Side-chain requirements for a nanobody against a GIY-YIG domain-containing protein

The site on this GIY-YIG domain-containing protein posed a mixed chemical problem. Nonpolar side chains from a helix and neighbouring strands lay among charged residues and exposed backbone, so a binder had to cover greasy surface without leaving polar groups buried and unpaired. All structures and binding effects described here were computed, and only experiments could confirm them.

Target sequence: MKGSYVLIIEMDREMEIEVGRLGPIIFKKGYYLYVGSAMNGLEARISRHLSKDKKMRWHVDYILGIGKIVDIYIKPHERVECLIAEKLSRIFDSIPKFGSSDCKCRSHLFYSRNLKQAKDTLSSLGLMRGMFLNR

Starting nanobody: QVQLVESGGGLVQPGGRLRLSCAASGFTGIILFMQWYRQSPGTERELVAAILPATGITDYGDSVKGRFTISRDNAKTTVYLEMNSLKPEDTATYYCSAIDERGQYWGRGTQVTVSS

Residues were numbered sequentially along each chain, without an antibody numbering scheme. Each step began from the best design so far and was compared with it.

The first step changed leucine 32 to tyrosine in CDR1, the first binding loop, where the leucine lay against target Glu43. The variant was expected to be a much weaker binder. It could not be placed reliably on the target, possibly because the large, rigid ring lacked room.

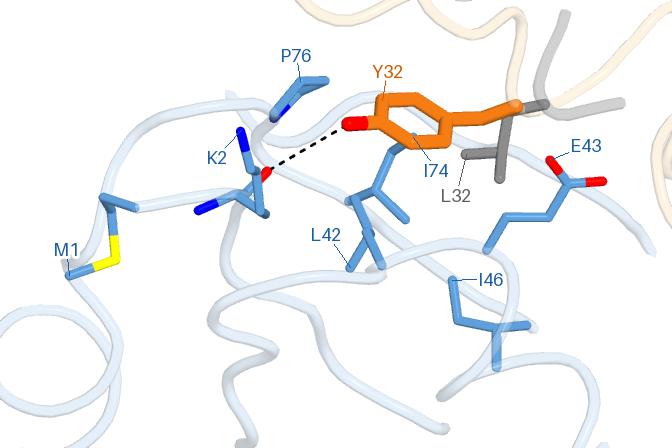
Leucine 32 to tyrosine, with the old side chain in gray, the new one in orange and target residues, including Leu42, Glu43 and Ile74, in blue. Dashes in these pictures mark polar contacts in a single prediction; the text goes by what most predictions agree on, which may be fewer bonds.

The second step changed leucine 52 to isoleucine in CDR2, where the leucine touched target Ser47, Leu50 and Phe132. A stronger binder was predicted, and the mutation was kept. Ile52 lay along the target helix against Glu43, Ile46 and Ser47, while binder Leu47 gained contact with target Phe132. Since the two side chains are equal in size, branching nearer the backbone probably gave the better fit.

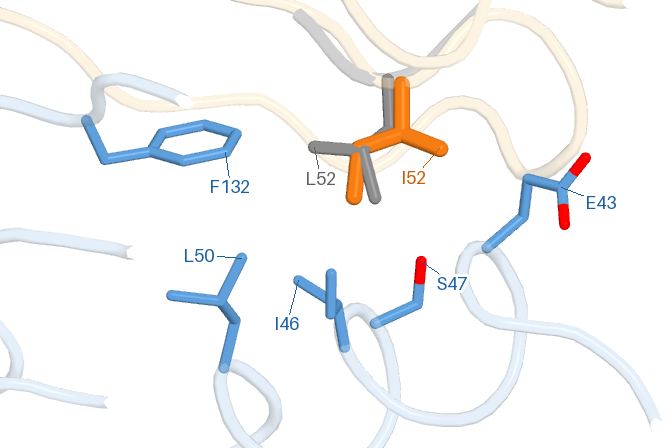
Leucine 52 to isoleucine beside target Glu43, Ile46, Ser47, Leu50 and Phe132.

Next came glycine 29 to serine and isoleucine 30 to glycine. Gly29 had no lasting contact, and Ile30 only grazed target Met1 and Glu43. The pair was expected to give a stronger binder and was carried forward. Ser29 stayed clear of the target, Gly30 brushed its Met1, and binder Thr55 gained contact with target Glu43. The benefit may have come from a change in loop shape.

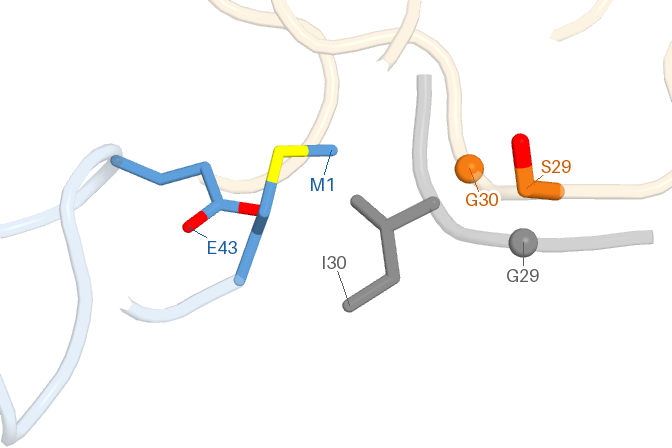
Glycine 29 to serine and isoleucine 30 to glycine near target Met1 and Glu43.

Step four combined phenylalanine 33 to methionine with isoleucine 52 to histidine. Phe33 had covered target Ile46, Gly130 and Met131, and Ile52 the target helix. The prediction was a much weaker binder, with no dependable binding geometry. A polar histidine may have suited the surface around target Ile46 poorly, although the two mutations were not separated.

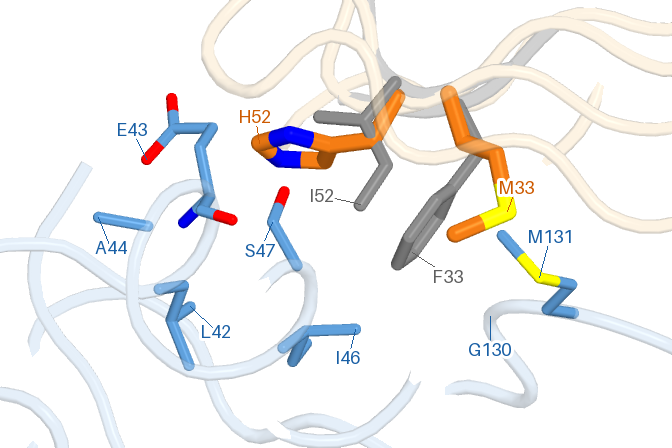
Phenylalanine 33 to methionine and isoleucine 52 to histidine, overlaid on the earlier design's pose, near target Glu43, Ile46 and Met131.

Step five changed leucine 32 to serine, isoleucine 52 to valine and, in CDR3, glycine 103 to valine. Leu32 had contacted target Met1, Glu43 and Ile74, Ile52 had lain on the helix, and Gly103 had skimmed target Met128. This variant was expected to be a far weaker binder. Its placement was uncertain, and shortening two nonpolar contact residues at once plausibly removed too much packing.

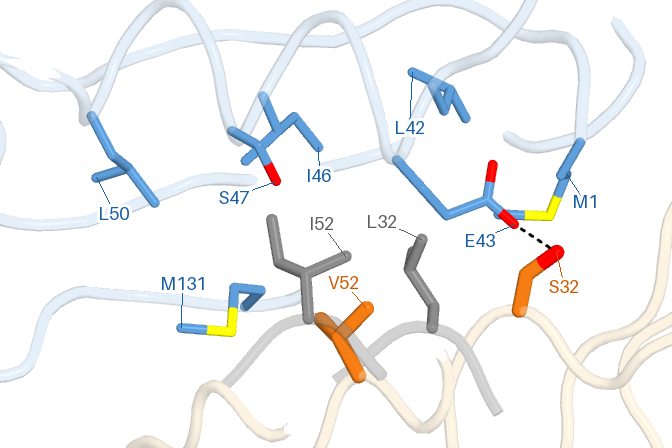
Leucine 32 to serine and isoleucine 52 to valine near target Met1, Glu43, Ile46 and Ser47.

Step six reverted isoleucine 52 to leucine, replacing the side chain that met target Glu43, Ile46 and Ser47. A weaker binder was expected. Leu52 held the latter two contacts but lost Glu43, as did binder Thr55, and binder Glu101 lost its hydrogen bond to target His77. The preference for isoleucine thus survived the changes in CDR1, perhaps because its shape helped seat the wider interface.

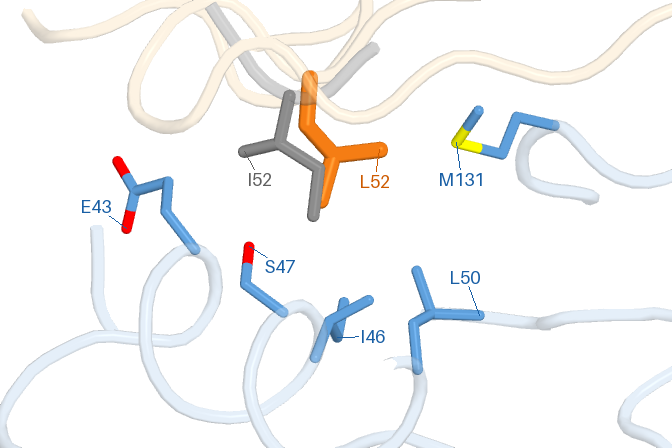
Isoleucine 52 to leucine beside target Glu43, Ile46 and Ser47.

In step seven, aspartate 100 to glycine accompanied glutamate 101 to aspartate. Asp100 had scarcely reached target Met128, while Glu101 touched target Met1 and hydrogen-bonded to His77. The result was expected to be a stronger binder and became the best design so far. Asp101 preserved both interactions and added target Pro76. A shorter acid beside a flexible glycine may have let the loop settle closer, but neither mutation could be credited alone.

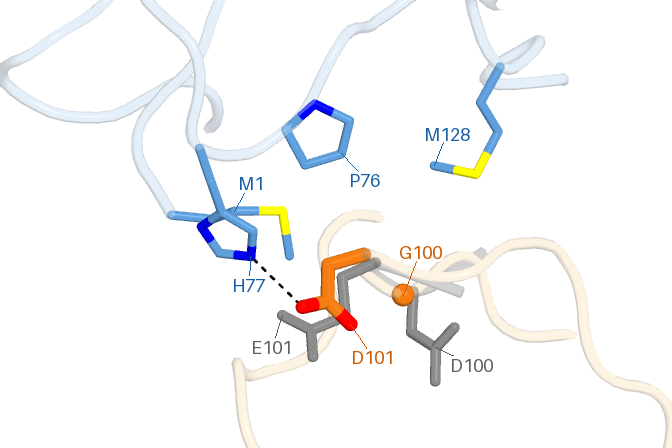
Aspartate 100 to glycine and glutamate 101 to aspartate near target Met1, Pro76, His77 and Met128.

Step eight paired isoleucine 52 to leucine with glycine 103 to valine. Ile52 now touched target Glu43, Ser47 and Phe132, and Gly103 lay at the fringe of target Met128. The pair yielded a weaker predicted binder. Both new residues made only glancing contacts, and binder Phe33 and Ala50 lost target Phe132. Looser packing at position 52 was a likely cause, in line with the earlier reversion.

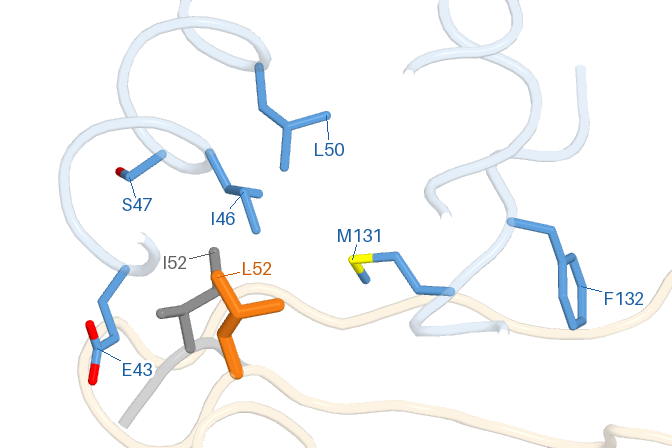
Isoleucine 52 to leucine with target Glu43, Ser47, Met131 and Phe132.

Step nine introduced isoleucine 51 to leucine, threonine 58 to asparagine and glycine 103 to valine. The first two residues had brushed target Phe132, and the third target Met128. The variant was expected to be a much weaker binder. The nanobody shifted, bringing Leu51 and Asn58 near target Met131, and the hydrogen bond from binder Gln35 moved from the backbone of target Met131 to that of Arg129. The faint contacts of the mutated residues did not explain the loss.

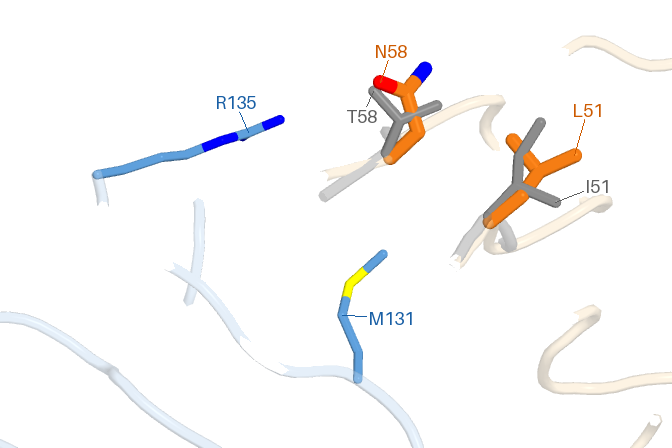
Isoleucine 51 to leucine and threonine 58 to asparagine near target Met131 and Arg135, with the old binder overlaid on the new pose.

Step ten changed isoleucine 99 to phenylalanine, glycine 100 to proline and aspartate 101 to glutamate. Ile99 had rested on target Met128 and Gly130, Gly100 had grazed target Met1 and Met128, and Asp101 had engaged target Met1, Pro76 and His77. A much weaker binder was predicted. Phe99 added target Arg129, but Glu101 missed Pro76, and binder Phe33 and Ile52 lost target Phe132. A bulkier, stiffer CDR3 may have disturbed packing elsewhere.

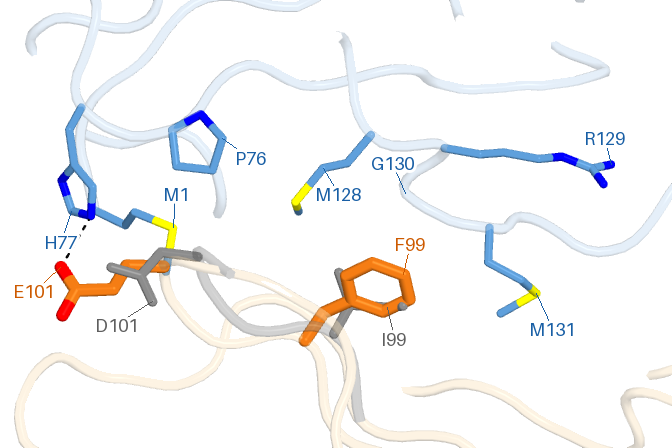
Isoleucine 99 to phenylalanine and aspartate 101 to glutamate near target His77, Met128, Arg129 and Gly130.

Step eleven changed leucine 32 to isoleucine, at a position surrounded by target Met1, Leu42, Glu43 and Ile74. This was expected to make a far weaker binder. Ile32 traded target Leu42 for Pro76, and binder Gln35 lost its hydrogen bond to target Met131. The early branching that suited position 52 apparently fitted poorly here, where leucine could reach further toward the helix.

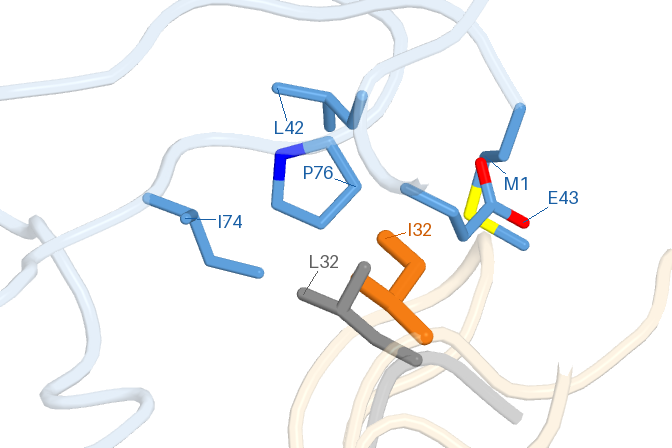
Leucine 32 to isoleucine among target Met1, Leu42, Glu43, Ile74 and Pro76.

Step twelve joined isoleucine 51 to leucine with aspartate 101 to glutamate. Ile51 had lightly touched target Phe132, and Asp101 had met target Met1, Pro76 and His77. The predicted result was a much weaker binder. The nanobody shifted as in step nine, and Glu101 kept only His77. Both steps included Leu51, suggesting that this position might support the shape of CDR2.

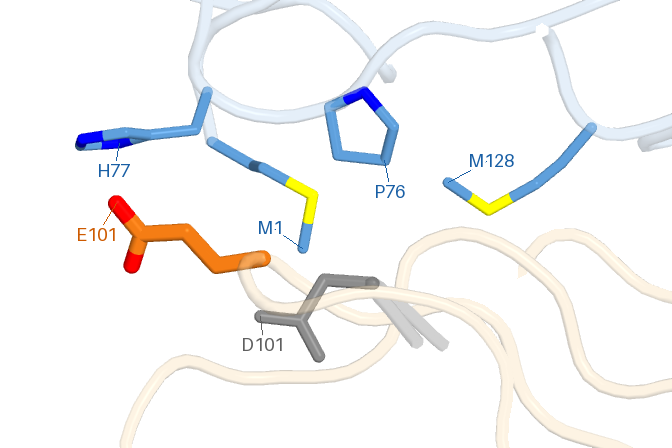
Aspartate 101 to glutamate beside target Met1, Pro76, His77 and Met128.

Step thirteen changed serine 29 to glycine, phenylalanine 33 to serine and alanine 54 to valine. Ser29 had skimmed target Met1 and His77, Phe33 had covered target Ile46, Gly130 and Phe132, and Ala54 had touched target Glu43. The variant was expected to bind about equally well and was not adopted. Val54 stayed on Glu43, Ser33 hydrogen-bonded to the backbone of target Gly130, and binder Leu32 spread onto target Ile46 and Gly130. The new interactions may have offset the missing ring.

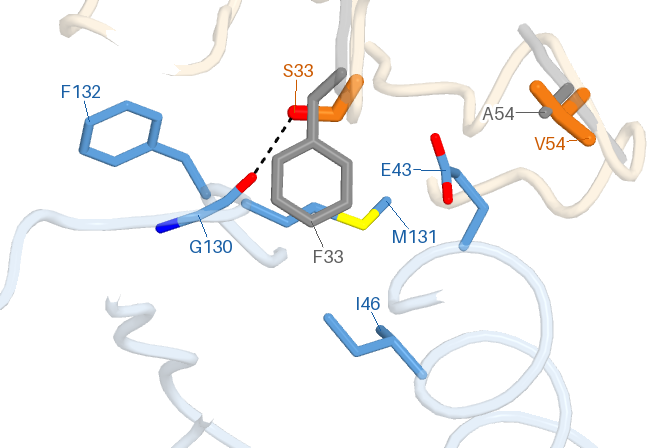
Phenylalanine 33 to serine and alanine 54 to valine near target Glu43, Ile46, Gly130 and Phe132.

Step fourteen comprised phenylalanine 33 to alanine, isoleucine 51 to proline and threonine 55 to proline. Phe33 had bridged the target helix and strand, Ile51 had bordered target Phe132, and Thr55 had touched target Glu43 and hydrogen-bonded to Ser47. A far weaker binder was expected, and no reliable complex emerged. Two prolines could have distorted CDR2, while alanine offered neither a ring nor a hydroxyl.

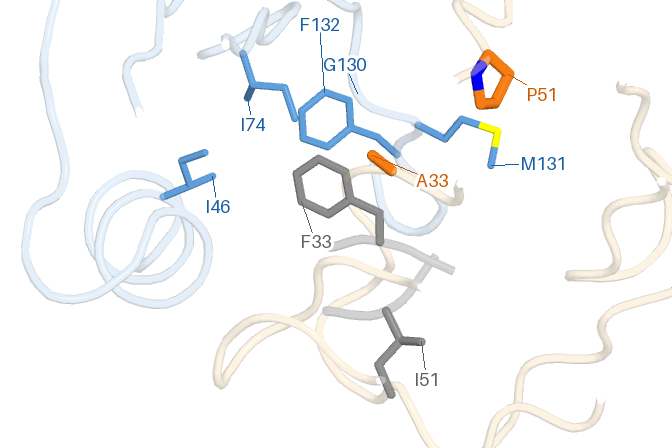
Phenylalanine 33 to alanine and isoleucine 51 to proline near target Ile46, Gly130 and Phe132.

In step fifteen, isoleucine 51 to leucine came with glycine 103 to valine, at residues marginally touching target Phe132 and Met128, respectively. This design was expected to be a much weaker binder. Leu51 made no lasting contact, and binder Ile52 and Thr55 lost target Ser47 and Glu43, respectively. Those losses were consistent with an indirect effect of position 51 on its loop.

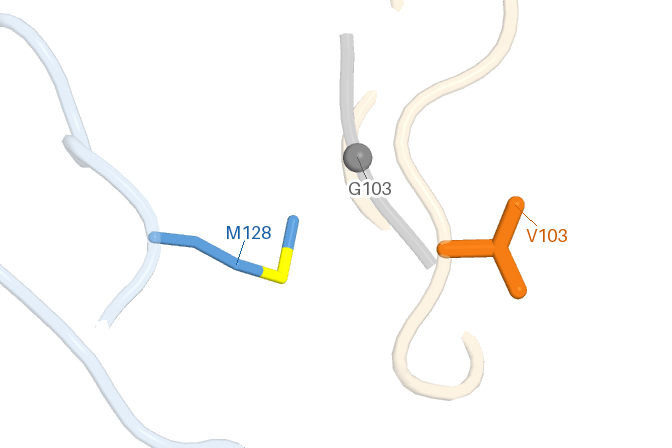
Glycine 103 to valine beside target Met128.

Step sixteen restored three starting residues through serine 29 to glycine, isoleucine 52 to leucine and aspartate 101 to glutamate. Ser29 and Asp101 had faced target Met1 and His77, and Ile52 had contacted target Glu43, Ser47 and Phe132. The combination gave a weaker predicted binder. The nanobody moved, Leu52 met target Ile46 and Met131, and Glu101 lacked the hydrogen bond to target His77. Leu52, already unfavorable alone, probably contributed.

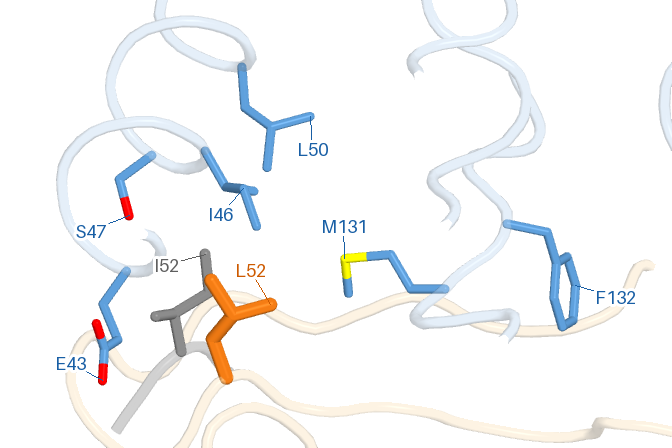
Isoleucine 52 to leucine near target Ile46, Ser47, Met131 and Phe132.

Step seventeen changed leucine 32 to arginine, aspartate 101 to leucine and glycine 103 to tryptophan. Leu32 had nestled among target Met1, Leu42, Glu43 and Ile74, Asp101 had hydrogen-bonded to target His77, and Gly103 had grazed target Met128. A much weaker binder was predicted. In a shifted complex, Arg32 formed a salt bridge with target Glu43 but lost Leu42 and Ile74, and Leu101 lacked the hydrogen bond. The charge pair apparently could not make up for the other changes.

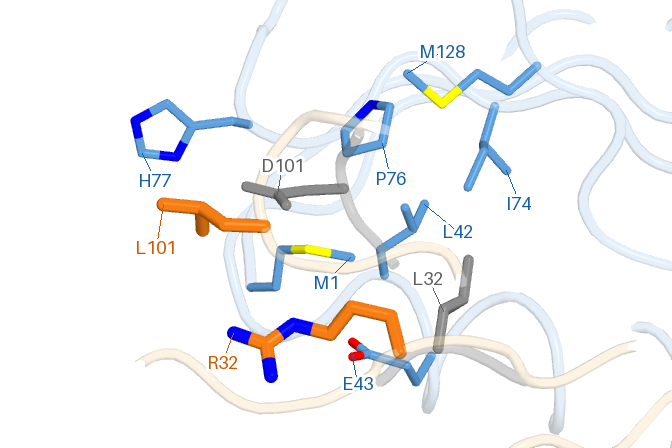
Leucine 32 to arginine and aspartate 101 to leucine near target Leu42, Glu43, Ile74 and His77.

Step eighteen combined threonine 58 to asparagine, aspartate 101 to glutamate and glycine 103 to valine. Thr58 and Gly103 had brushed target Phe132 and Met128, respectively, and Asp101 had engaged target Met1, Pro76 and His77. The variant was expected to be a stronger binder and was kept. All three new residues touched the target only lightly. The nanobody shifted, with its Phe33 leaving target Phe132 for Ile74 and Met131 and its Gln35 bonding to the backbone of target Arg129. Similar shifts had accompanied losses, so the contacts did not explain the gain. Step nine had also carried Asn58 and Val103, but with Leu51 and Asp101, which added to the suspicion on Leu51.

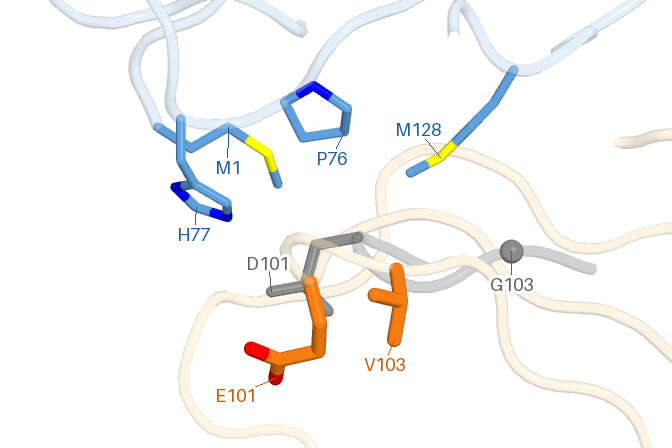
Aspartate 101 to glutamate and glycine 103 to valine near target Met1, Pro76, His77 and Met128.

This design was the best overall, had a confidently modelled interface and was expected to be a much stronger binder than the starting nanobody. It carried Ser29, Gly30, Ile52, Asn58, Gly100 and Val103, with position 101 back at its original glutamate.

Final sequence: QVQLVESGGGLVQPGGRLRLSCAASGFTSGILFMQWYRQSPGTERELVAAIIPATGINDYGDSVKGRFTISRDNAKTTVYLEMNSLKPEDTATYYCSAIGERVQYWGRGTQVTVSS

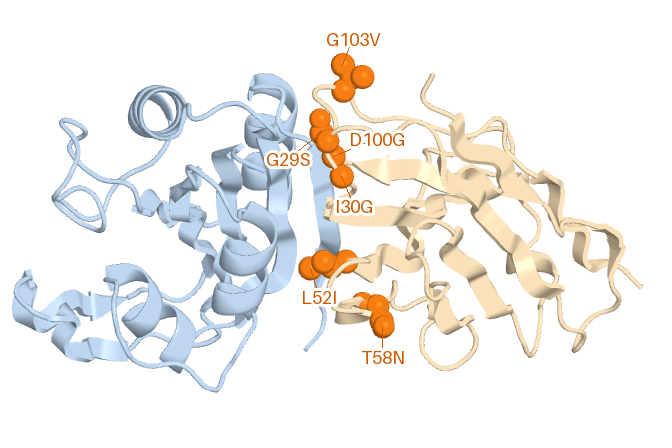
The whole final complex, with the target in pale blue, the binder in pale orange and side chains that differ from the start as orange spheres.

Overall, the predictions favored a closely shaped nonpolar center with polar partners around it. Binder Leu32 filled the patch formed by target Met1, Leu42, Glu43, Ile46 and Ile74. Binder Phe33 spanned helix and strand, although serine was tolerated there in one combination. Isoleucine was preferred to leucine at binder position 52, ending with Ala50 against target Met131. Binder Leu47, Ile57 and Ile99 extended the nonpolar cover to target Phe132, Leu50 and Met128, respectively.

Among the polar partners, binder Gln35 hydrogen-bonded to the target backbone at Arg129 and Gly130, and binder Asp59, Asp62 and Lys65 to target Asn134. In CDR3, the favored design had an acidic residue at 101, a Gly100 whose backbone bonded to target His77, and an Arg102 that formed a salt bridge with target Glu78.

The predictions argued against replacing binder Leu32, even with its isomer, and against combinations that altered Ile51 or put proline into CDR2 or CDR3. They favored attention to side-chain shape and to loop residues with little direct contact, since an added contact or salt bridge did not by itself signal a stronger predicted binder.